# Side-chain changes in a minibinder designed against YhbS

The target is the predicted N-acetyltransferase YhbS from Pontibacter.

Target sequence: MNITVRNAAPIDANAICSLSKQLGYEATVSETAARLKVLADSKTDAVFVAVSDDLVVGWVHAFYATRLESAAFVEIGGLVVDANIRGAGTGKLLVQNAIAWAQTHNVRNVRVRTNTLRLETHQFYQKIGFTQTKEQKVYDRRV

Starting minibinder sequence: SSSDEELEELVEEIAEELGESGLMTEEEVKAIWEEIKKKYDGEEAFEAFLDRVEEIMEERAAEKQ

The two are predicted to dock like this:
């Protein structure tokens, strides 16, 4: 199996939207395309797609995070791989591209946040070199 | 959902990017959008547009073999 990685573009919106729905994300194709346009114009975001046989089979979103109290880091904001792809290393390849992007910004700290109940996701990140450091509660307020 | 204005902006961006790639002209891409809008509205039109553009790109990429 030959998998390549490239920058995502708004033309990828159908495929990205379909992949995202596999994990329960709800966005329309046009909302996805609009978000891709915004992210492509951003100097602090990168979105990559994994392609196999001309089909988009996964995506990763990474962003540069500035903090007042600590050094900047890059966060993986989302990672989706087609449920029908098994054992191909697609997720690792996408994360490797996000890490390479972080290195071009002279950032060595790459972070991911994931639901504590998703054991397979934790095992994946640990296997590819991430270490759990903390757990957090997230609070929202609509204004 | 996106407004009609937002969809037009997305189509313009896609047309510009594909025009730079050389596989389709900007005018071709916009013409496809106008034809699609005769049959579809809103989100459905945008989905059909992306499908049609991708189909043409794949056909032309294969022809350069």

Every structure and every effect on binding described here is a computational prediction, and none is a measurement.

## 1. Positions 53 and 54

The first candidate has alanine in place of Val53 and asparagine in place of Glu54, both in the binder's third helix, and its predicted affinity rises. The starting design has no reliable placement on the target. Now Asn54 lies against target Ile11 and hydrogen-bonds to its backbone, while Ala53 grazes the same residue. A neutral amide may suit this partly nonpolar spot better than a carboxylate, although the two changes cannot be separated. Both are carried forward, and this candidate becomes the incumbent, the best design so far.

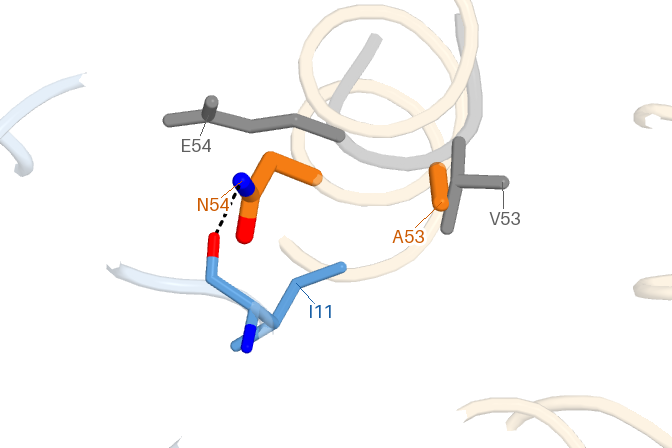
Alanine in place of Val53 and asparagine in place of Glu54 near target Ile11, with old side chains gray, new ones orange and target residues blue. These views use one predicted model apiece and draw its polar contacts as dashes; a bond that most other predictions lack is treated as absent in the text.

## 2. Positions 7, 18, 43 and 58

With asparagine in place of Leu7, valine in place of Leu18, serine in place of Glu43 and arginine in place of Glu58, the candidate ranks lower than the incumbent. Its position on the target becomes uncertain. In the incumbent, Leu7 and Leu18 of the first helix brush target Ser30 and Ile11 respectively, and Glu58 brushes target Asp54. Glu43, in the third helix, does more, hydrogen-bonding to target Thr28 and Ser30, including the Ser30 backbone. Shortening it is a plausible cause, but any of the changes could contribute.

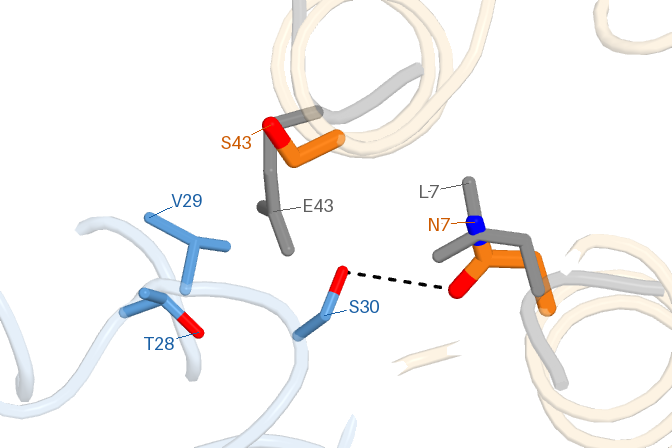
Serine in place of Glu43 and asparagine in place of Leu7, with target Thr28, Val29 and Ser30.

## 3. Position 43

Aspartate in place of Glu43 makes a poorer predicted binder. Asp43 still hydrogen-bonds to target Ser30, but the bonds to Thr28 and the Ser30 backbone disappear, and binder Leu10 also stops resting on Ser30. Since the charge is unchanged, the missing methylene group suggests that reach matters here.

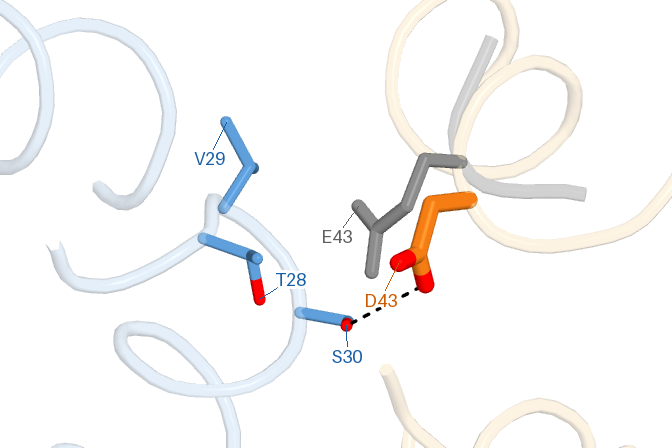
Aspartate in place of Glu43, beside target Thr28, Val29 and Ser30.

## 4. Positions 17 and 18

Predicted affinity decreases with lysine in place of Glu17 and methionine in place of Leu18, both in the first helix. Glu17 lightly touches target Ala9 and Pro10, whereas Lys17 makes no lasting contact. Met18 sits more fully against target Ile11 than leucine does, and binder Glu43 gains packing on target Thr28. These contacts do not readily explain the decline.

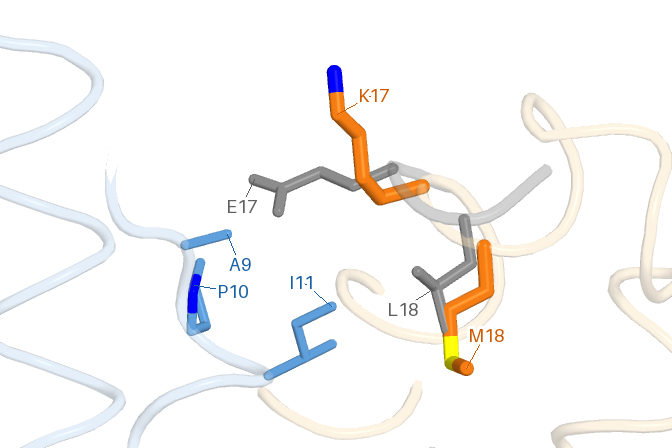
Lysine in place of Glu17 and methionine in place of Leu18, with target Ala9, Pro10 and Ile11.

## 5. Position 50

Phenylalanine in place of Leu50 sends predicted affinity down sharply. Leu50, in the third helix, nestles against target Ile11 and Asn14, and with the ring in its place no dependable complex is predicted. Both residues are hydrophobic, so the likely problem is that the larger, flat side chain does not fit.

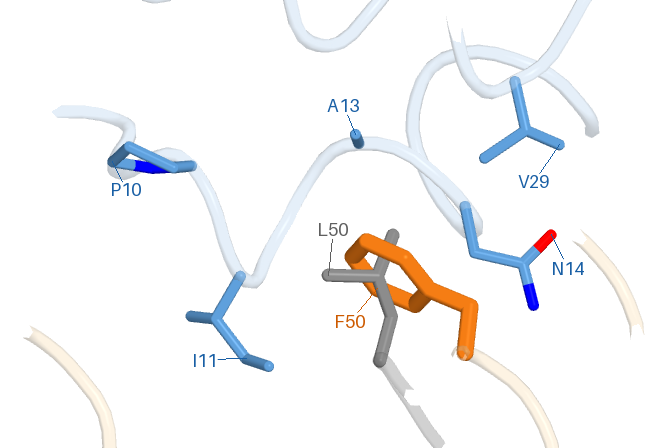
Phenylalanine in place of Leu50, among target Pro10, Ile11, Ala13, Asn14 and Val29.

## 6. Positions 17 and 46

A candidate with aspartate in place of Glu17 and histidine in place of Phe46 scores far below the incumbent. It lacks a well-defined binding mode. Glu17 is peripheral, but Phe46 of the third helix covers target Val29, Ser30 and Ala33, a largely nonpolar stretch of helix. Its replacement is the likelier cause, though this pair cannot establish that.

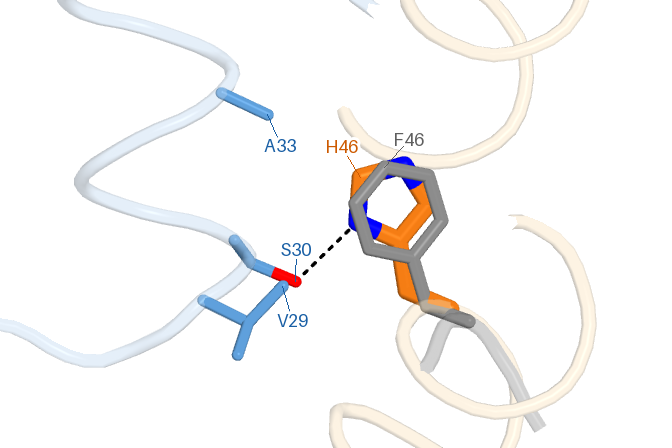
Histidine in place of Phe46, with target Val29, Ser30 and Ala33.

## 7. Positions 17, 18, 43 and 54

Valine in place of Glu17, tyrosine in place of Leu18, proline in place of Glu43 and tryptophan in place of Asn54 together give a much poorer predicted binder. No trustworthy placement remains. Proline cannot reproduce the side-chain hydrogen bonds of Glu43 to target Thr28 and Ser30, and two bulky rings replace residues that meet target Ile11. Lost bonds and crowding are both possible explanations.

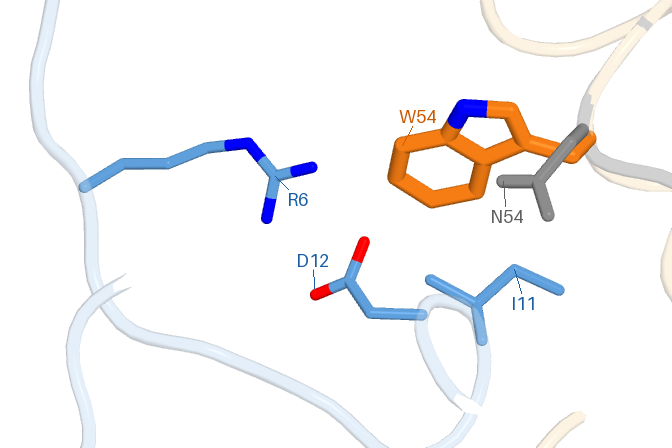
Tryptophan in place of Asn54, laid onto the incumbent's pose near target Arg6, Ile11 and Asp12.

## 8. Positions 10 and 18

Predicted affinity falls steeply with methionine in place of Leu10 and phenylalanine in place of Leu18. Leu10 of the first helix lies across target Ser30, Ala33 and Ala34, and Leu18 just reaches Ile11. The candidate cannot be placed with confidence even though both positions stay hydrophobic, which suggests that shape matters at one or both.

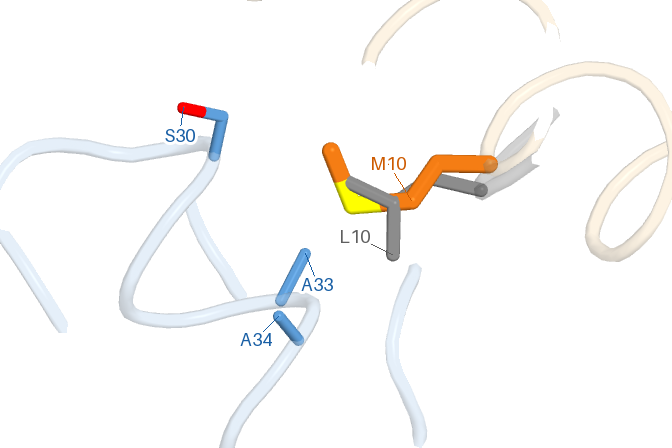
Methionine in place of Leu10, facing target Ser30, Ala33 and Ala34.

## 9. Position 46

On its own, histidine in place of Phe46 ranks far lower than the incumbent. The complex again becomes uncertain, so this change is sufficient to account for the result of candidate 6. The smaller, more polar imidazole is presumably a poor substitute for a phenyl ring over target Val29, Ser30 and Ala33.

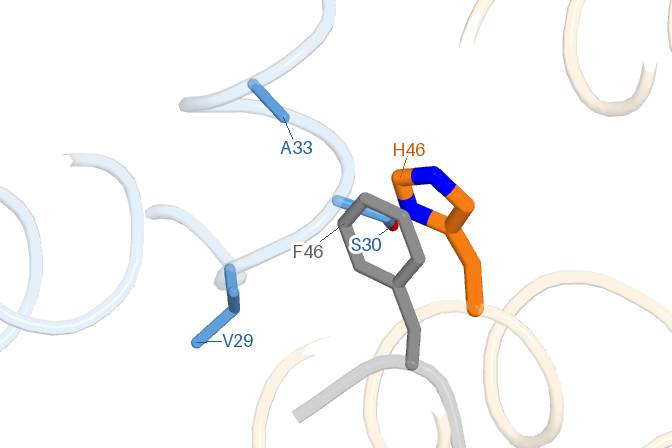
Histidine in place of Phe46, next to target Val29, Ser30 and Ala33.

## 10. Position 18

Phenylalanine in place of Leu18, now alone, lowers predicted affinity. The light contact with target Ile11 gives way to an unresolved binding mode, perhaps because the ring crowds the interface or the binder's own helices. The decline is smaller than in candidate 8, implying that Met10 adds a cost there.

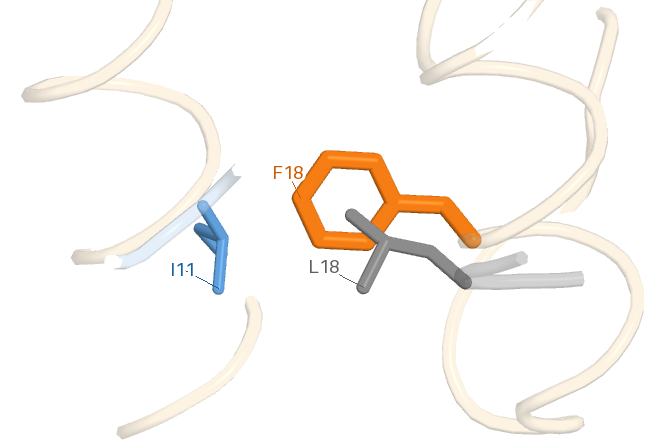
Phenylalanine in place of Leu18, near target Ile11.

## 11. Position 43

The candidate with asparagine in place of Glu43 scores below the incumbent. Asparagine is about as long as aspartate but uncharged, and unlike aspartate it leaves no reliable complex. The hydroxyl and backbone groups around target Thr28 and Ser30 seem to prefer a carboxylate partner.

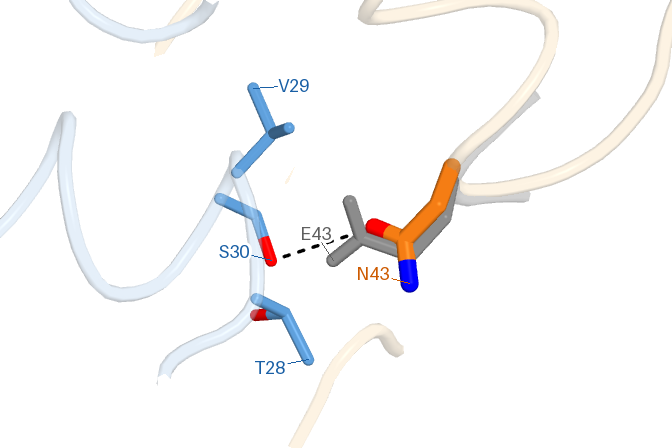
Asparagine in place of Glu43, with target Thr28, Val29 and Ser30.

## 12. Position 43

With lysine in place of Glu43, predicted affinity decreases greatly. The binder no longer has a settled position. Lysine has ample reach, but its positively charged tip cannot accept hydrogen bonds. Target Ser30 lies near the start of a helix, where exposed backbone NH groups generally favor a negative partner, which may explain the severity.

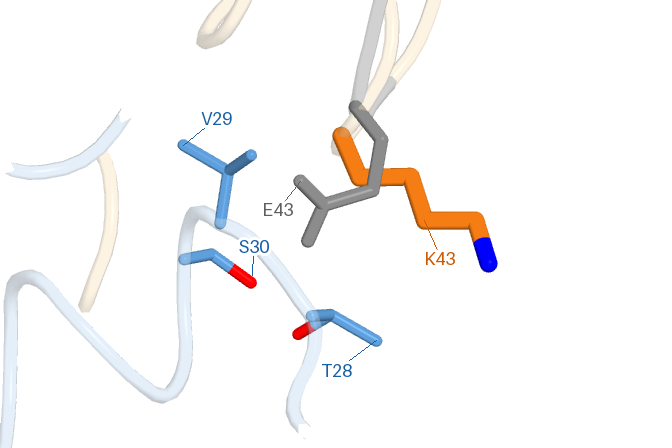
Lysine in place of Glu43, beside target Thr28, Val29 and Ser30.

## 13. Position 54

Glutamine in place of Asn54 leaves predicted affinity essentially unchanged. Gln54 still rests on target Ile11 but loses the hydrogen bond to its backbone. That bond therefore appears dispensable as long as the packing is kept. The incumbent retains asparagine.

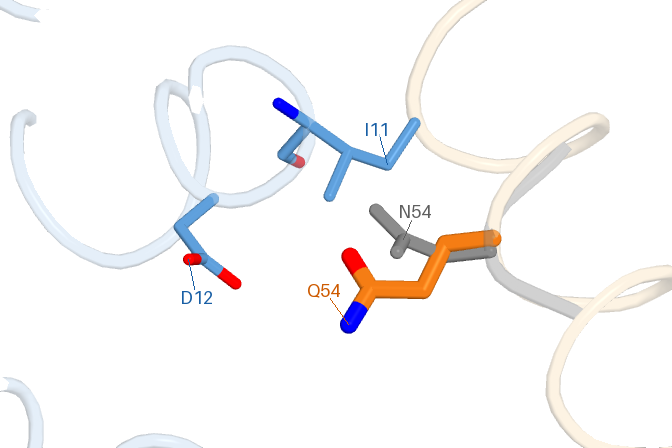
Glutamine in place of Asn54, with target Ile11 and Asp12.

## 14. Position 43

Leucine in place of Glu43 yields a far poorer predicted binder. No clear binding mode emerges. A hydrocarbon side chain cannot hydrogen-bond to target Thr28 or Ser30, and whatever packing it offers apparently fails to compensate.

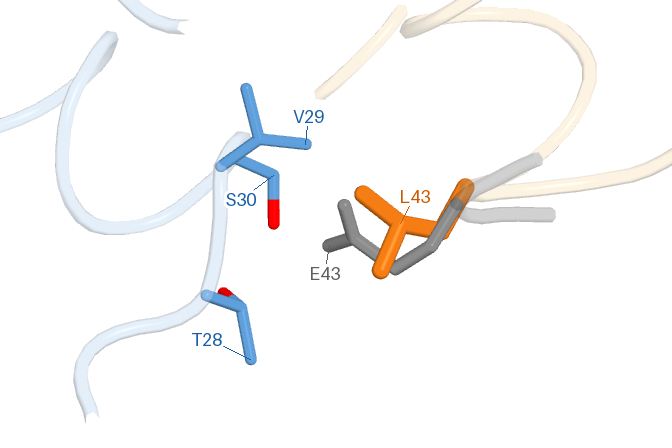
Leucine in place of Glu43, near target Thr28, Val29 and Ser30.

## 15. Position 13

Tyrosine in place of Glu13, in the first helix, increases predicted affinity by a large margin. Glu13 only leans on target Lys37. Tyr13 keeps that contact, adds packing on Pro10 and hydrogen-bonds to Asp41. The ring probably suits the nonpolar faces of proline and the lysine chain, while the hydroxyl gives the aspartate a donor that glutamate cannot supply. This candidate becomes the incumbent.

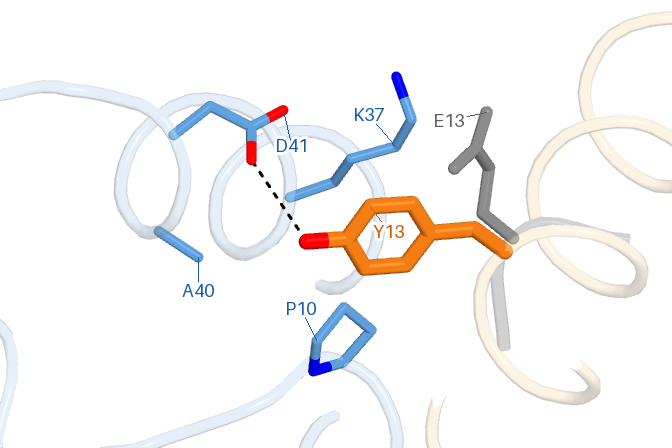
Tyrosine in place of Glu13, among target Pro10, Lys37, Ala40 and Asp41.

## 16. Positions 46, 50, 51 and 58

The next candidate carries glutamate in place of Phe46, serine in place of Leu50, asparagine in place of Asp51 and leucine in place of Glu58, and it ranks far lower. Its placement is no longer reliable. In the incumbent, Asp51 hydrogen-bonds to target Asn14, and Glu58 lies against target Asp54. The likeliest damage comes from putting polar residues where Phe46 and Leu50 cover target Val29, Ala33 and Ile11, though no change is isolated.

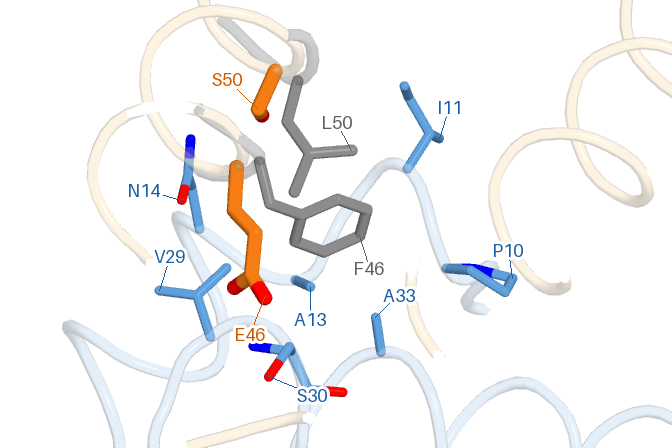
Serine in place of Leu50 and glutamate in place of Phe46, laid onto the incumbent's pose with target Pro10, Ile11, Ala13, Asn14, Val29, Ser30 and Ala33.

## 17. Positions 47, 51, 58 and 61

Predicted affinity rises with glutamine in place of Glu47, alanine in place of Asp51, arginine in place of Glu58 and arginine in place of Ala61, all in the third helix. Gln47 preserves the packing on target Val29 and the hydrogen bond from its own backbone to Asn14. Ala51 gives up the aspartate's bond to Asn14 and only skims it. Arg58, like glutamate before it, lies against Asp54 in a target loop, and Arg61 forms a salt bridge to that aspartate where alanine had no stable contact. Better charge complementarity is a reasonable explanation, but the credit belongs to the group. All four changes pass into the new incumbent.

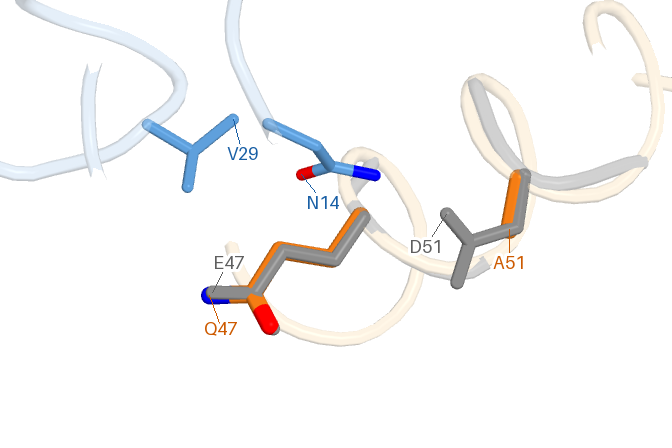
Glutamine in place of Glu47 and alanine in place of Asp51, with target Asn14 and Val29.

## 18. Positions 13 and 51

With phenylalanine in place of Tyr13 and proline in place of Ala51, the candidate scores far below the incumbent. Phe13 still meets target Pro10 and Lys37 but has no hydroxyl for Asp41. Pro51 presses on target Asn14, and the backbone bond from binder Gln47 to Asn14 disappears, perhaps because proline distorts the helix. New packing of binder Leu10 on target Ser30 and of Glu43 on Thr28 does not compensate. Either change could be responsible, or both.

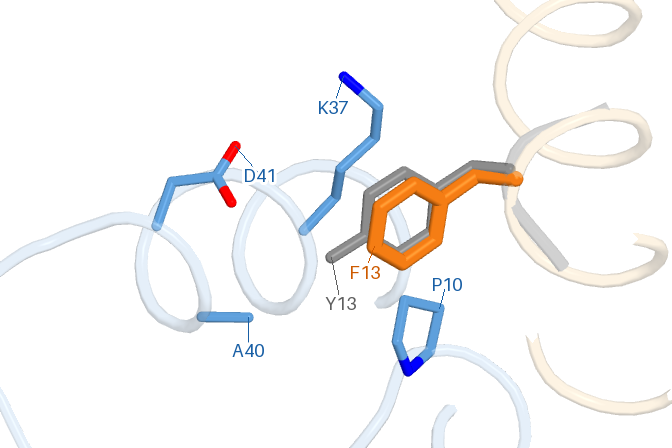
Phenylalanine in place of Tyr13, with target Pro10, Lys37, Ala40 and Asp41.

## The final design and what the target favors

Candidate 17 is the best design overall. It ranks far higher than the start and has a confidently predicted interface, combining Ala53 and Asn54, then Tyr13, then Gln47, Ala51, Arg58 and Arg61.

Final sequence: SSSDEELEELVEYIAEELGESGLMTEEEVKAIWEEIKKKYDGEEAFQAFLARANEIMRERRAEKQ

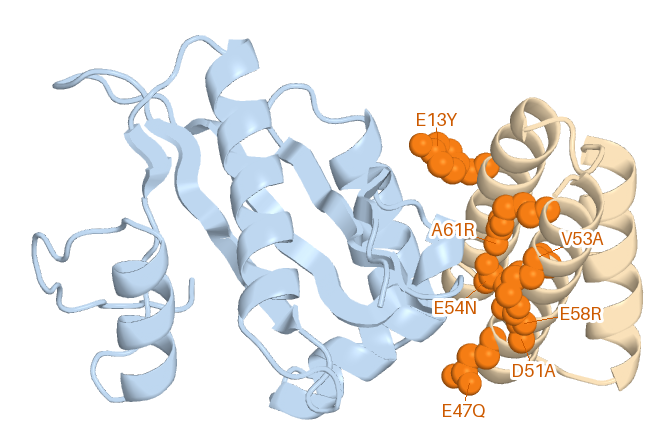
The final complex, with the target pale blue, the binder pale orange and side chains that differ from the start as orange spheres.

The predictions favor a closely fitted hydrophobic center supplied by the binder's first and third helices. Phe46 covers target Val29, Ser30 and Ala33, Leu50 meets Ile11 and Asn14, Leu10 rests on Ala33 and Ala34, Ile14 on Pro10, and Leu18 on Ile11. They disfavor phenylalanine at positions 18 and 50 and histidine at 46.

Around this center, they favor specific polar partners. Position 43 prefers glutamate, which in the final design bonds to target Ser30 and the backbone of Val29 and Ser30; shorter, neutral and positive replacements all rank lower. Position 13 favors tyrosine, with its ring against target Pro10 and Lys37 and its hydroxyl on Asp41. Position 54 accepts either asparagine or glutamine against target Ile11. On evidence from combined changes only, the predictions also favor arginines at 58 and 61 facing target Asp54, and an unbroken third helix, without proline at 51, that keeps the backbone of residue 47 bonded to target Asn14.